# Fitting a helical minibinder to a tail completion protein

This site on the tail completion protein posed a mixed chemical problem. Aliphatic and aromatic groups on a helix and the neighbouring strands lay among amides and charged side chains, so a partner had to cover nonpolar surface without stranding polar groups away from water. The starting binder had 64 residues, with two helices and an N-terminal loop.

Target sequence: MAVPNYTDLFNEGYDDLVAKLSTVVGLQVNNDPRNISPPSVFVNIDSIDGYNYNVAKLNFTLQIITLGPGNLDAQKSLLNILAQIYALNIGVVSGRPTNLDIGGSTLPAYELSVSTVVQTA

Starting binder: SMRPLPLTPEDEEELEKEIDRILEKYAPKFERDGDNYLEVMEELMDEFLRFLRRFFEEIRRERQ

Predicted starting complex, target first:
């Protein structure tokens, strides 16, 4: 019987999520705040809930950076991106608007809570 | 691991209509007062996410 290794489950779940998000047209999937090209998404790990030795629930926060609300083209692009994300069927739980401080600038953002269940092979 | 849900042209048209409707509804509210844009965006987001949940739930049911 293998000893549980949630690090492998996390890495696999994270990589799968990033791969799926990378199919969204018009969305930059980013891990470097110095290279933001809105609309851009950061994928953050919130927590991992273990159910048993080989099953866990991964909780992610997606931070989607956009141009400001006065830019209607940017808002339309955001709504289309949200629809594409829902089409990925990745376990979107909720979402809220927020502001993020990045590189001395405050940028509008939308945070999506995503939960997915993963199992070791 | 669930696969992405494909949209038919009819589904895409329905989605585009709803996106346009929401933008038309909320655009004037953004112009009213910049100090409350997060509140307006929260209302917009709540309404659109509710639509998306129903929209994709119906698609899944039809194509199960």
């Amino acid at each position: 019987m293998a000893v549980p290794n949630y690090t492998d489950l996390f890495n696999e779940g994270y990589d799968d999520l990033v791969a799926k998000l990378s199919t969204v047209v018009g969305l930059q999937v980013n891990n470097d705040p110095r290279n933001i090209s809105p609309p851009s998404v950061f994928v953050n790990i919130d927590s991992i809930d273990g159910y048993n030795y080989n099953v866990a629930k991964l909780n992610f926060t997606l931070q989607i950076i956009t141009l400001g609300p006065g830019n209607l083209d940017a808002q339309k692009s955001l709504l289309n991106i949200l629809a594409q994300i829902y089409a990925l069927n990745i376990g979107v739980v909720s979402g809220r608007p927020t502001n993020l401080d990045i590189g001395g600038s405050t940028l509008p953002a939308y945070e999506l809570s995503v939960s997915t269940v993963v199992q070791t092979a | 691991s669930m696969r992405p849900l494909p949209l038919t042209p009819e589904d895409e048209e329905e989605l585009e209509k709803e996106i346009d409707r929401i933008l038309e509804k909320y655009a004037p509210k953004f112009e009213r007062d910049g100090d409350n844009y997060l509140e307006v965006m929260e209302e917009l987001m709540d309404e659109f996410l509710r639509f998306l949940r129903r929209f994709f739930e119906e698609i899944r049911r039809e194509r199960q």

All structures were predicted, and effects on binding were assessed from those models rather than measured. Each variant was built on the best design so far, called the reference. Residues belong to the binder unless marked as the target's.

## The paired helices

The first variant combined Leu52→Tyr and Phe56→Ile in helix 2. Leu52 had rested on target Leu82, Ala83 and Tyr86, and Phe56 on target Tyr86 and Ala87. The result was a large predicted loss. Tyr52 hydrogen-bonded to the backbone of target Ala83 but left Leu82, while Ile56 had no stable contact. The new bond probably could not repay the lost packing.

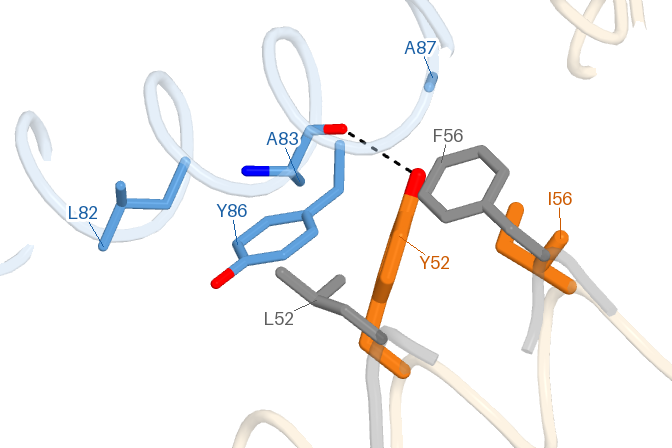
Leu52→Tyr and Phe56→Ile, with old side chains in gray, new ones in orange, and target Leu82, Ala83, Tyr86 and Ala87 in blue. Only one of the repeated predictions is pictured each time, with dashes for its possible hydrogen bonds; the text follows the consensus of the predictions, so the two can differ.

Leu5→Arg, at a loop position grazing target Ala87, came with Leu38→Ala, Glu42→Arg and Phe48→Ile in helix 2. Leu38 and Glu42 had shared target Pro97, and Phe48 had covered target Leu79 and Leu82. This variant was predicted to bind far worse. No reliable pose emerged, so contacts could not explain the loss.

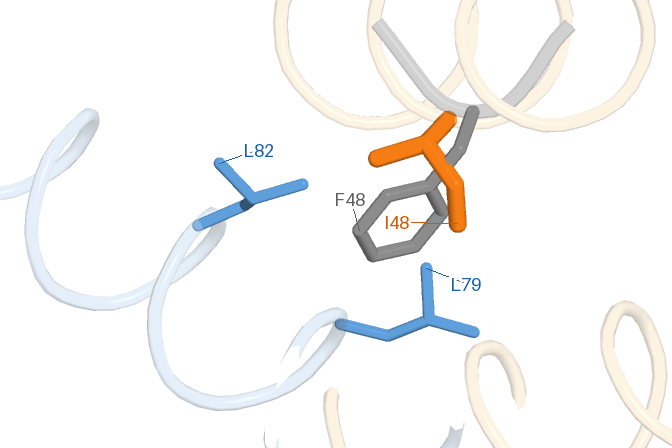
Phe48→Ile beside target Leu79 and Leu82.

Leu44→Ile and Arg53→Val altered helix 2 residues lying against target Leu79 and Tyr86, respectively. Predicted affinity was essentially unchanged, and the reference stayed. Both new side chains kept those partners, suggesting that a branched hydrocarbon sufficed at each position.

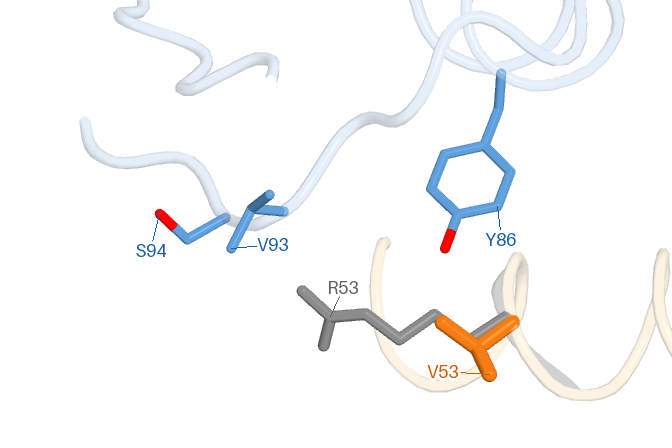
Arg53→Val near target Tyr86, Val93 and Ser94.

Ile19→Leu in helix 1 was paired with Tyr37→Leu in helix 2. Ile19 had touched target Leu79 and Asn80, and Tyr37 target Pro69. The pair was expected to reduce affinity sharply. Yet those contacts survived, and Leu19 added target Lys76. The contacts offered no explanation, although moving the branch point of residue 19 may have disturbed the fit.

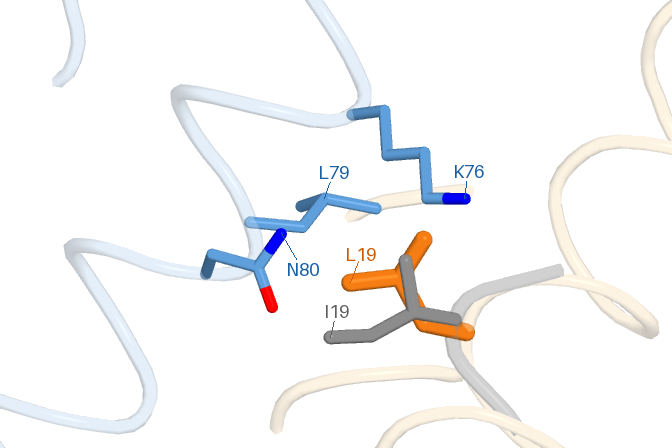
Ile19→Leu with target Lys76, Leu79 and Asn80.

Leu38→Glu and Glu42→Met faced a target strand, where both old residues met Pro97 and Leu38 also met target Thr98. Little change in binding was predicted, and neither replacement was kept. Glu38 only skimmed the surface, whereas Met42 lay against target Arg96 and Pro97, so their effects may have cancelled.

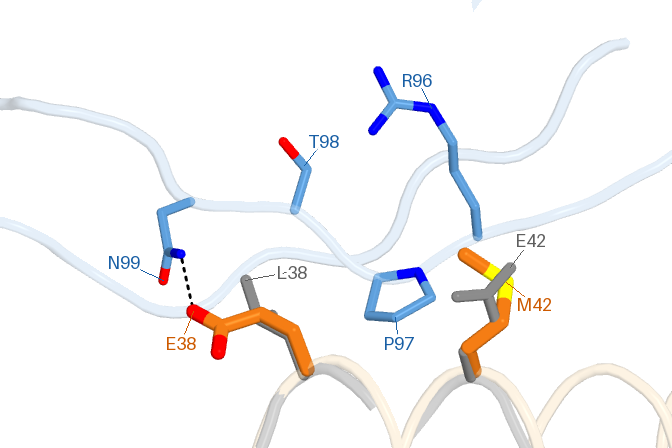
Leu38→Glu and Glu42→Met along target Arg96, Pro97, Thr98 and Asn99.

Another variant carried Arg3→Met, Ile19→Glu, Leu44→Lys and Phe48→Val. Arg3, in the loop, had no lasting partner, while the other three converged on target Leu79. A large loss was predicted, and the binder could not be placed with confidence. Surrounding a leucine with charges while removing an aromatic ring was a plausible cause.

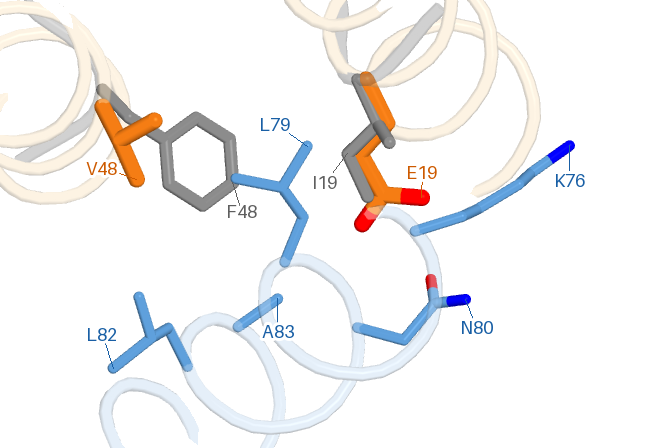
Ile19→Glu and Phe48→Val with target Lys76, Leu79, Asn80 and Leu82.

Leu15→Tyr and Ile19→Tyr in helix 1 accompanied Met45→Ile and Arg53→Gln in helix 2. On the target, the first pair had touched Ala83, Leu79 and Asn80, and the second Leu82, Gly95, Tyr110 and Tyr86. The combination was expected to hurt considerably. Ile45 found several target leucines, but Tyr19 lost target Asn80, and the salt bridge from Asp20 to target Lys76 disappeared. The bulky tyrosines may have displaced helix 1.

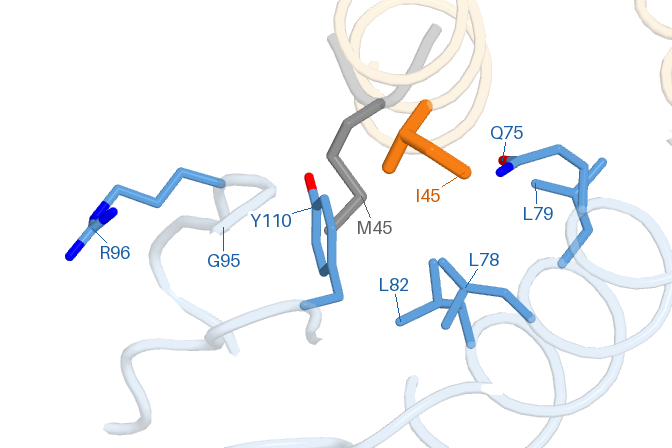
Met45→Ile among target Leu78, Leu79, Leu82, Gly95 and Tyr110.

## The rim and the strand-facing surface

Pro4→Ile, Asp20→Asn, Phe30→Met and Tyr37→Asn spanned the loop and both helices. The old residues had, in order, touched target Leu88, paired with target Lys76, grazed target Pro69 and rested on that same proline. The predicted effect was neutral, leaving the reference in place. Asn37 lost contact, but Ile4 kept its partner, Asn20 hydrogen-bonded to the lysine, and Met30 covered target Pro69 and Leu72, perhaps in compensation.

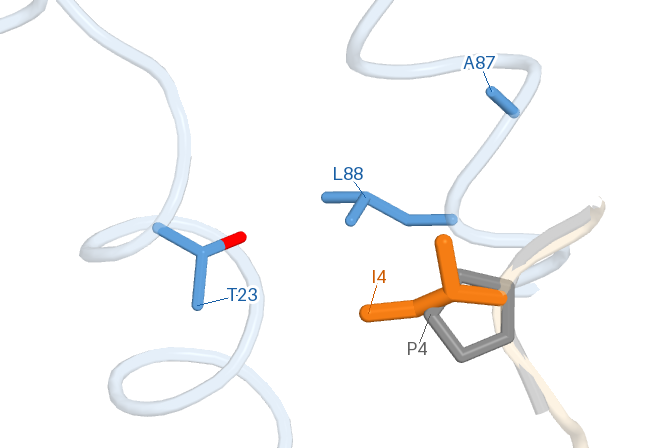
Pro4→Ile near target Thr23, Ala87 and Leu88.

Leu15→Ile was combined with Met45→Val. Leu15 had met target Ala83, and Met45 had reached target Leu82, Gly95 and Tyr110. The pair was expected to enhance affinity and became the reference. Ile15 kept its partner, and Val45 retained only the tyrosine. The loop gained backbone hydrogen bonds from Met2 to target Lys20 and from Arg3 to target Asn89. The binder may have seated better overall, though neither replacement could be credited alone.

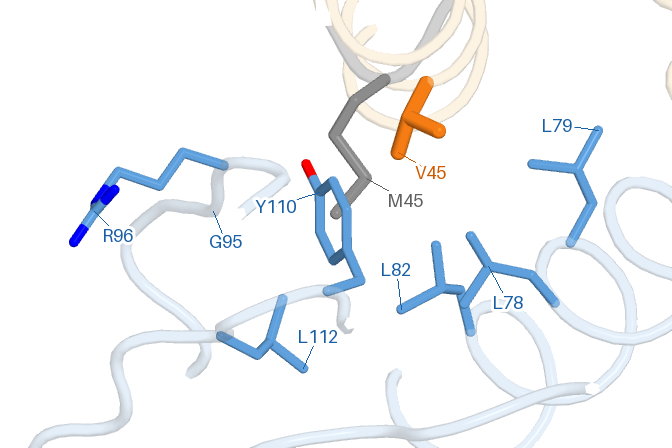
Met45→Val with target Leu82, Gly95 and Tyr110.

On this background came Phe30→Met, Glu42→Val, Val45→Leu and Phe56→Met. Phe30 now lay on target Leu72 and Gln75, while the others met target Pro97, Tyr110 and the Tyr86–Ala87 pair, respectively. The variant was predicted to bind worse. Met30 made only glancing contact, and Leu45 exchanged target Tyr110 for Pro97. Either change might have mattered, since positions 42 and 56 kept their partners.

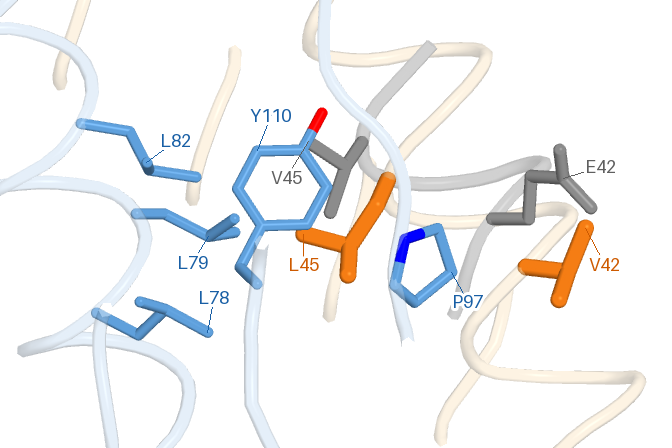
Val45→Leu and Glu42→Val near target Leu82, Pro97 and Tyr110.

Val45→Trp enlarged the residue on target Tyr110, while Leu52→Val shortened the one spanning target Leu82, Ala83 and Tyr86. The predicted loss was large. Trp45 spread across the strands and hydrogen-bonded to the backbone of target Gly95, but Val52 reached only target Tyr86, and Phe48 lost target Ala83. Wider strand coverage apparently did not make up for a poorer fit on the helix.

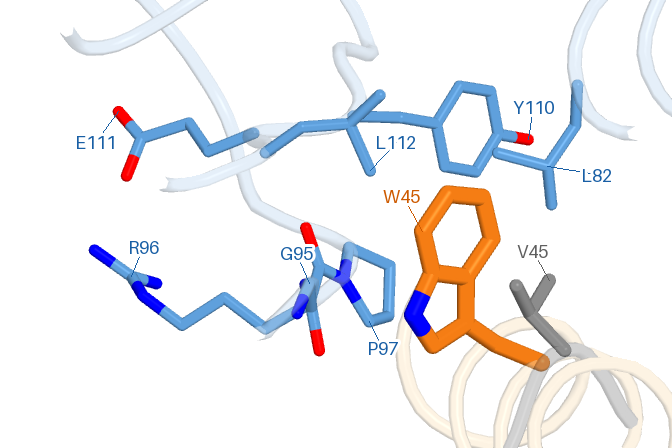
Val45→Trp amid target Leu82, Gly95, Arg96, Pro97, Tyr110 and Leu112.

## The N-terminal loop and the adjoining helices

Leu5→Phe, Ile19→Leu, Leu44→Lys and Phe56→Lys were made together. Leu5 had touched target Asn89 and shared a backbone hydrogen bond with target Ala87. Ile19 and Leu44 had flanked target Leu79, and Phe56 had covered target Tyr86 and Ala87. Binding was predicted to be far worse, with no dependable pose. The cost of stripping water from lysines at nonpolar contacts may have contributed.

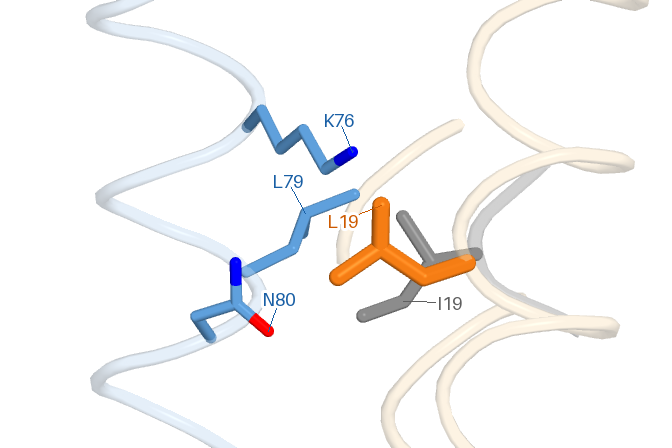
Ile19→Leu beside target Lys76, Leu79 and Asn80.

Ile19→Leu also appeared with Arg3→Leu, Phe56→Leu and Arg60→Phe. Ile19 and Phe56 had the partners just described, while the Arg3 backbone and Arg60 in helix 2 both hydrogen-bonded to target Asn89. These replacements were expected to reduce affinity greatly. Both bonds vanished, Leu56 lost target Ala87, and Leu19 again added target Lys76. Looser anchoring around the asparagine could have compounded any cost at position 19.

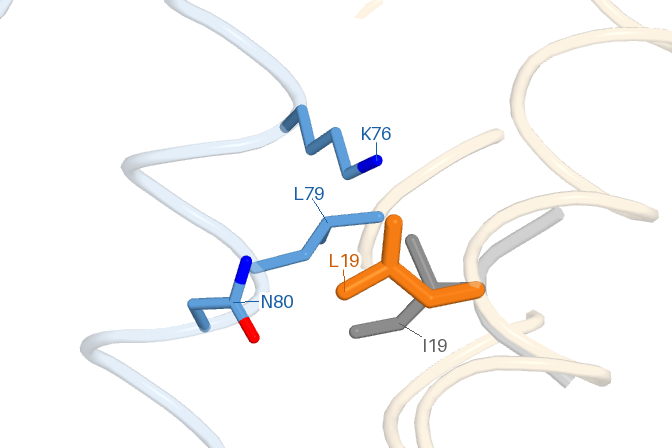
Ile19→Leu facing target Lys76, Leu79 and Asn80.

Pro4→Ile and Arg53→Trp replaced a residue resting on target Leu88 and one that now only brushed target Tyr86. Predicted binding stayed about level, and the reference was retained. Contacts were likewise unchanged, which suggested that both positions had some latitude.

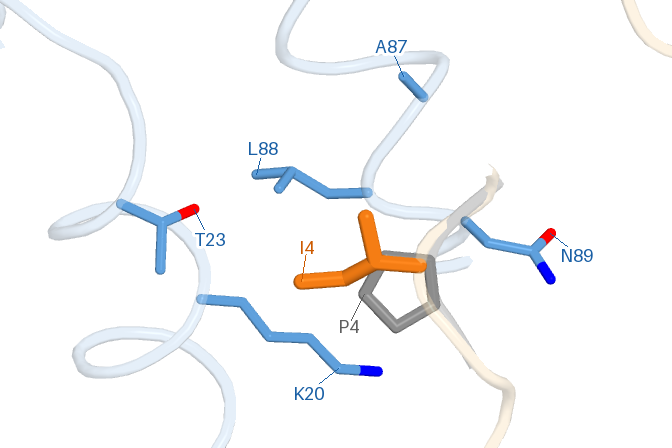
Pro4→Ile with target Lys20, Thr23, Leu88 and Asn89.

Met2→Lys and Arg3→Tyr, in the loop beside target Asn89, joined Ile19→Ala and Leu23→Phe in helix 1. Ile19 had contacted target Leu79 and Asn80, and Leu23 target Gln75 and Lys76. A steep loss was predicted. Lys2 lacked the bond to target Lys20, Ala19 kept only target Leu79, and Phe23 traded target Gln75 for Leu72. Extra bulk one turn away probably could not stand in for the isoleucine.

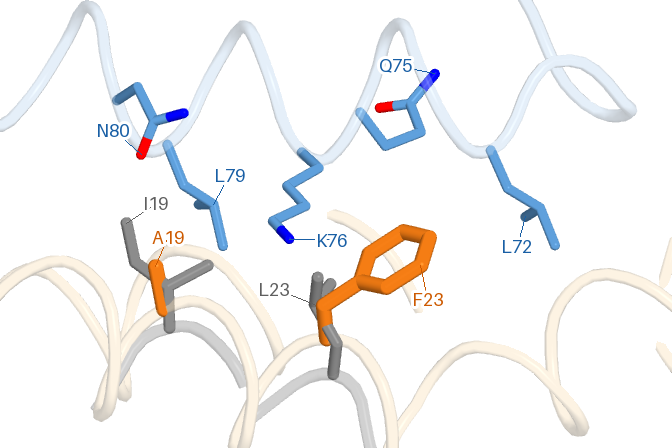
Leu23→Phe and Ile19→Ala along target Leu72, Gln75, Lys76, Leu79 and Asn80.

Leu5→Tyr changed the loop residue at target Ala87 and Asn89, and Ile19→His the helix residue at target Leu79 and Asn80. The pair was expected to hurt substantially. Tyr5 preserved its backbone bond. His19 bonded to the backbone of target Lys76 but left Asn80, and Asp20, Leu23 and Phe30 all lost contacts. The polar ring may have unsettled helix 1.

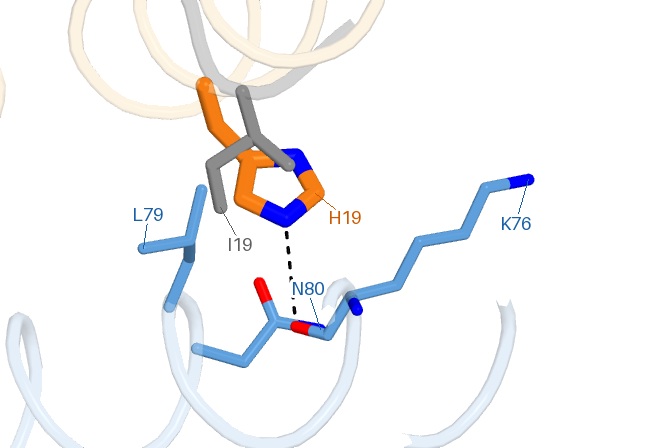
Ile19→His beside target Lys76, Leu79 and Asn80.

## The ends and middle of the interface

Leu5→Ile and Glu12→Gln were combined with Tyr37→Phe and Leu38→Met. Leu5 had met target Ala87 and Asn89, and Glu12 in helix 1 had no regular partner. Tyr37 had touched target Pro69 and Gly70, and Leu38 target Pro97. The variant was predicted to bind better, and all four replacements entered the reference. Phe37 moved to target Pro108, Met38 spanned target Pro97 and Thr98, Ile5 kept the backbone bond, and Gln12 remained free. Improved nonpolar fit on the strands was a plausible reason, though no replacement was isolated.

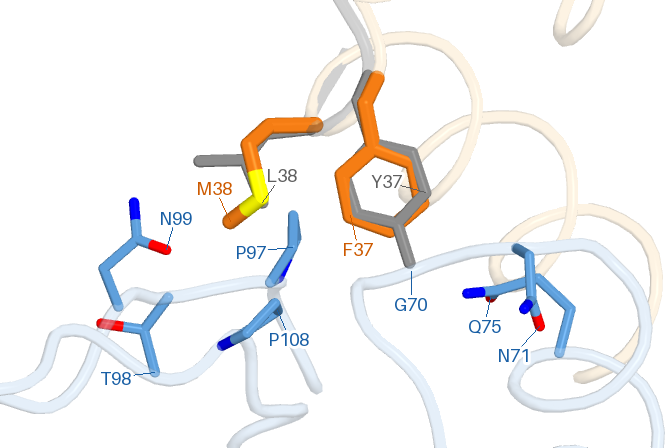
Tyr37→Phe and Leu38→Met near target Gly70, Pro97, Thr98 and Pro108.

Met2→His, Pro4→Val and Ile5→Trp remodelled the loop along target Lys20 and Ala87–Asn89, while Leu52→Val altered the contact with target Leu82, Ala83 and Tyr86. The outcome was a predicted loss. His2 hydrogen-bonded to target Thr116 and the Asn89 backbone, and Val4 and Trp5 kept the existing contacts, but Val52 again reached only target Tyr86. Valine seemed too short there, although the loop changes may also have contributed.

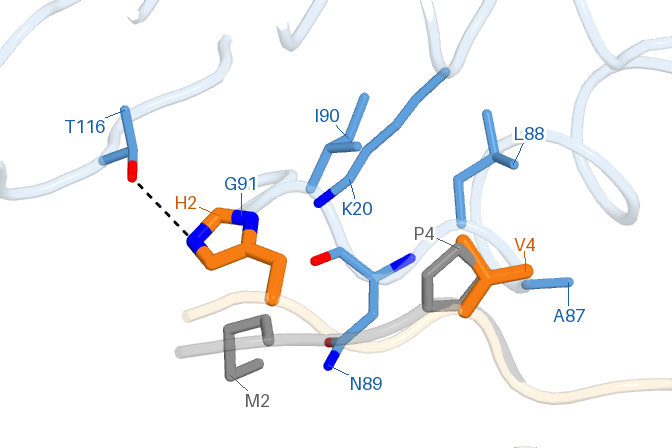
Met2→His and Pro4→Val with target Lys20, Leu88, Asn89, Ile90 and Thr116.

Met2→Ser and Pro4→Trp accompanied Phe48→Tyr and Arg53→Val. The loop pair had engaged target Lys20, Asn89 and Leu88, Phe48 target Leu79 and Ala83, and Arg53 target Tyr86. Affinity was expected to fall markedly. Ser2 and Val53 made only faint contact, and Trp4 none that persisted. Tyr48 bonded to the backbone of target Leu79 and exchanged Ala83 for Leu82. A loosened loop and a hydroxyl in a nonpolar patch were both possible causes.

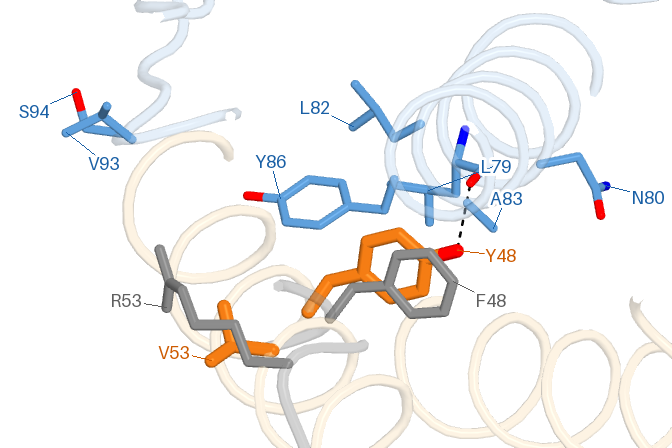
Phe48→Tyr and Arg53→Val with target Leu79, Leu82, Ala83 and Tyr86.

## What the site asked of a binder

The best design carried Leu5→Ile, Glu12→Gln, Leu15→Ile, Tyr37→Phe, Leu38→Met and Met45→Val. It was predicted to bind far better than the start, with a confidently modelled interface.

Final binder: SMRPIPLTPEDQEEIEKEIDRILEKYAPKFERDGDNFMEVMEELVDEFLRFLRRFFEEIRRERQ

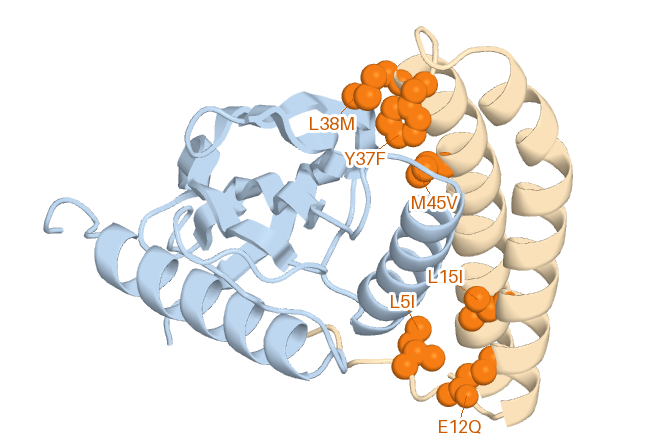
The final complex, with the target in pale blue, the binder in pale orange and side chains that differ from the start as orange spheres.

The predictions favored a closely fitted nonpolar core over the target helix from Leu79 to Ala87: β-branched Ile19, aromatic Phe48 and Phe56, and Leu52 with its full reach. Every variant altering one of these was predicted to bind worse, although none was altered alone. Around them, the models preferred Ile15 together with a compact Val45, an aliphatic residue at 44, and nonpolar Phe37 and Met38 on the strands. They also favored a loop whose backbone bonded to target Lys20, Ala87 and Asn89. Positions 4 and 53 tolerated some variation.

The predictions argued against charges around target Leu79, shortened core side chains, and polar rings within the core. Additional contacts or hydrogen bonds did not in themselves signal a predicted gain, particularly when existing packing was lost.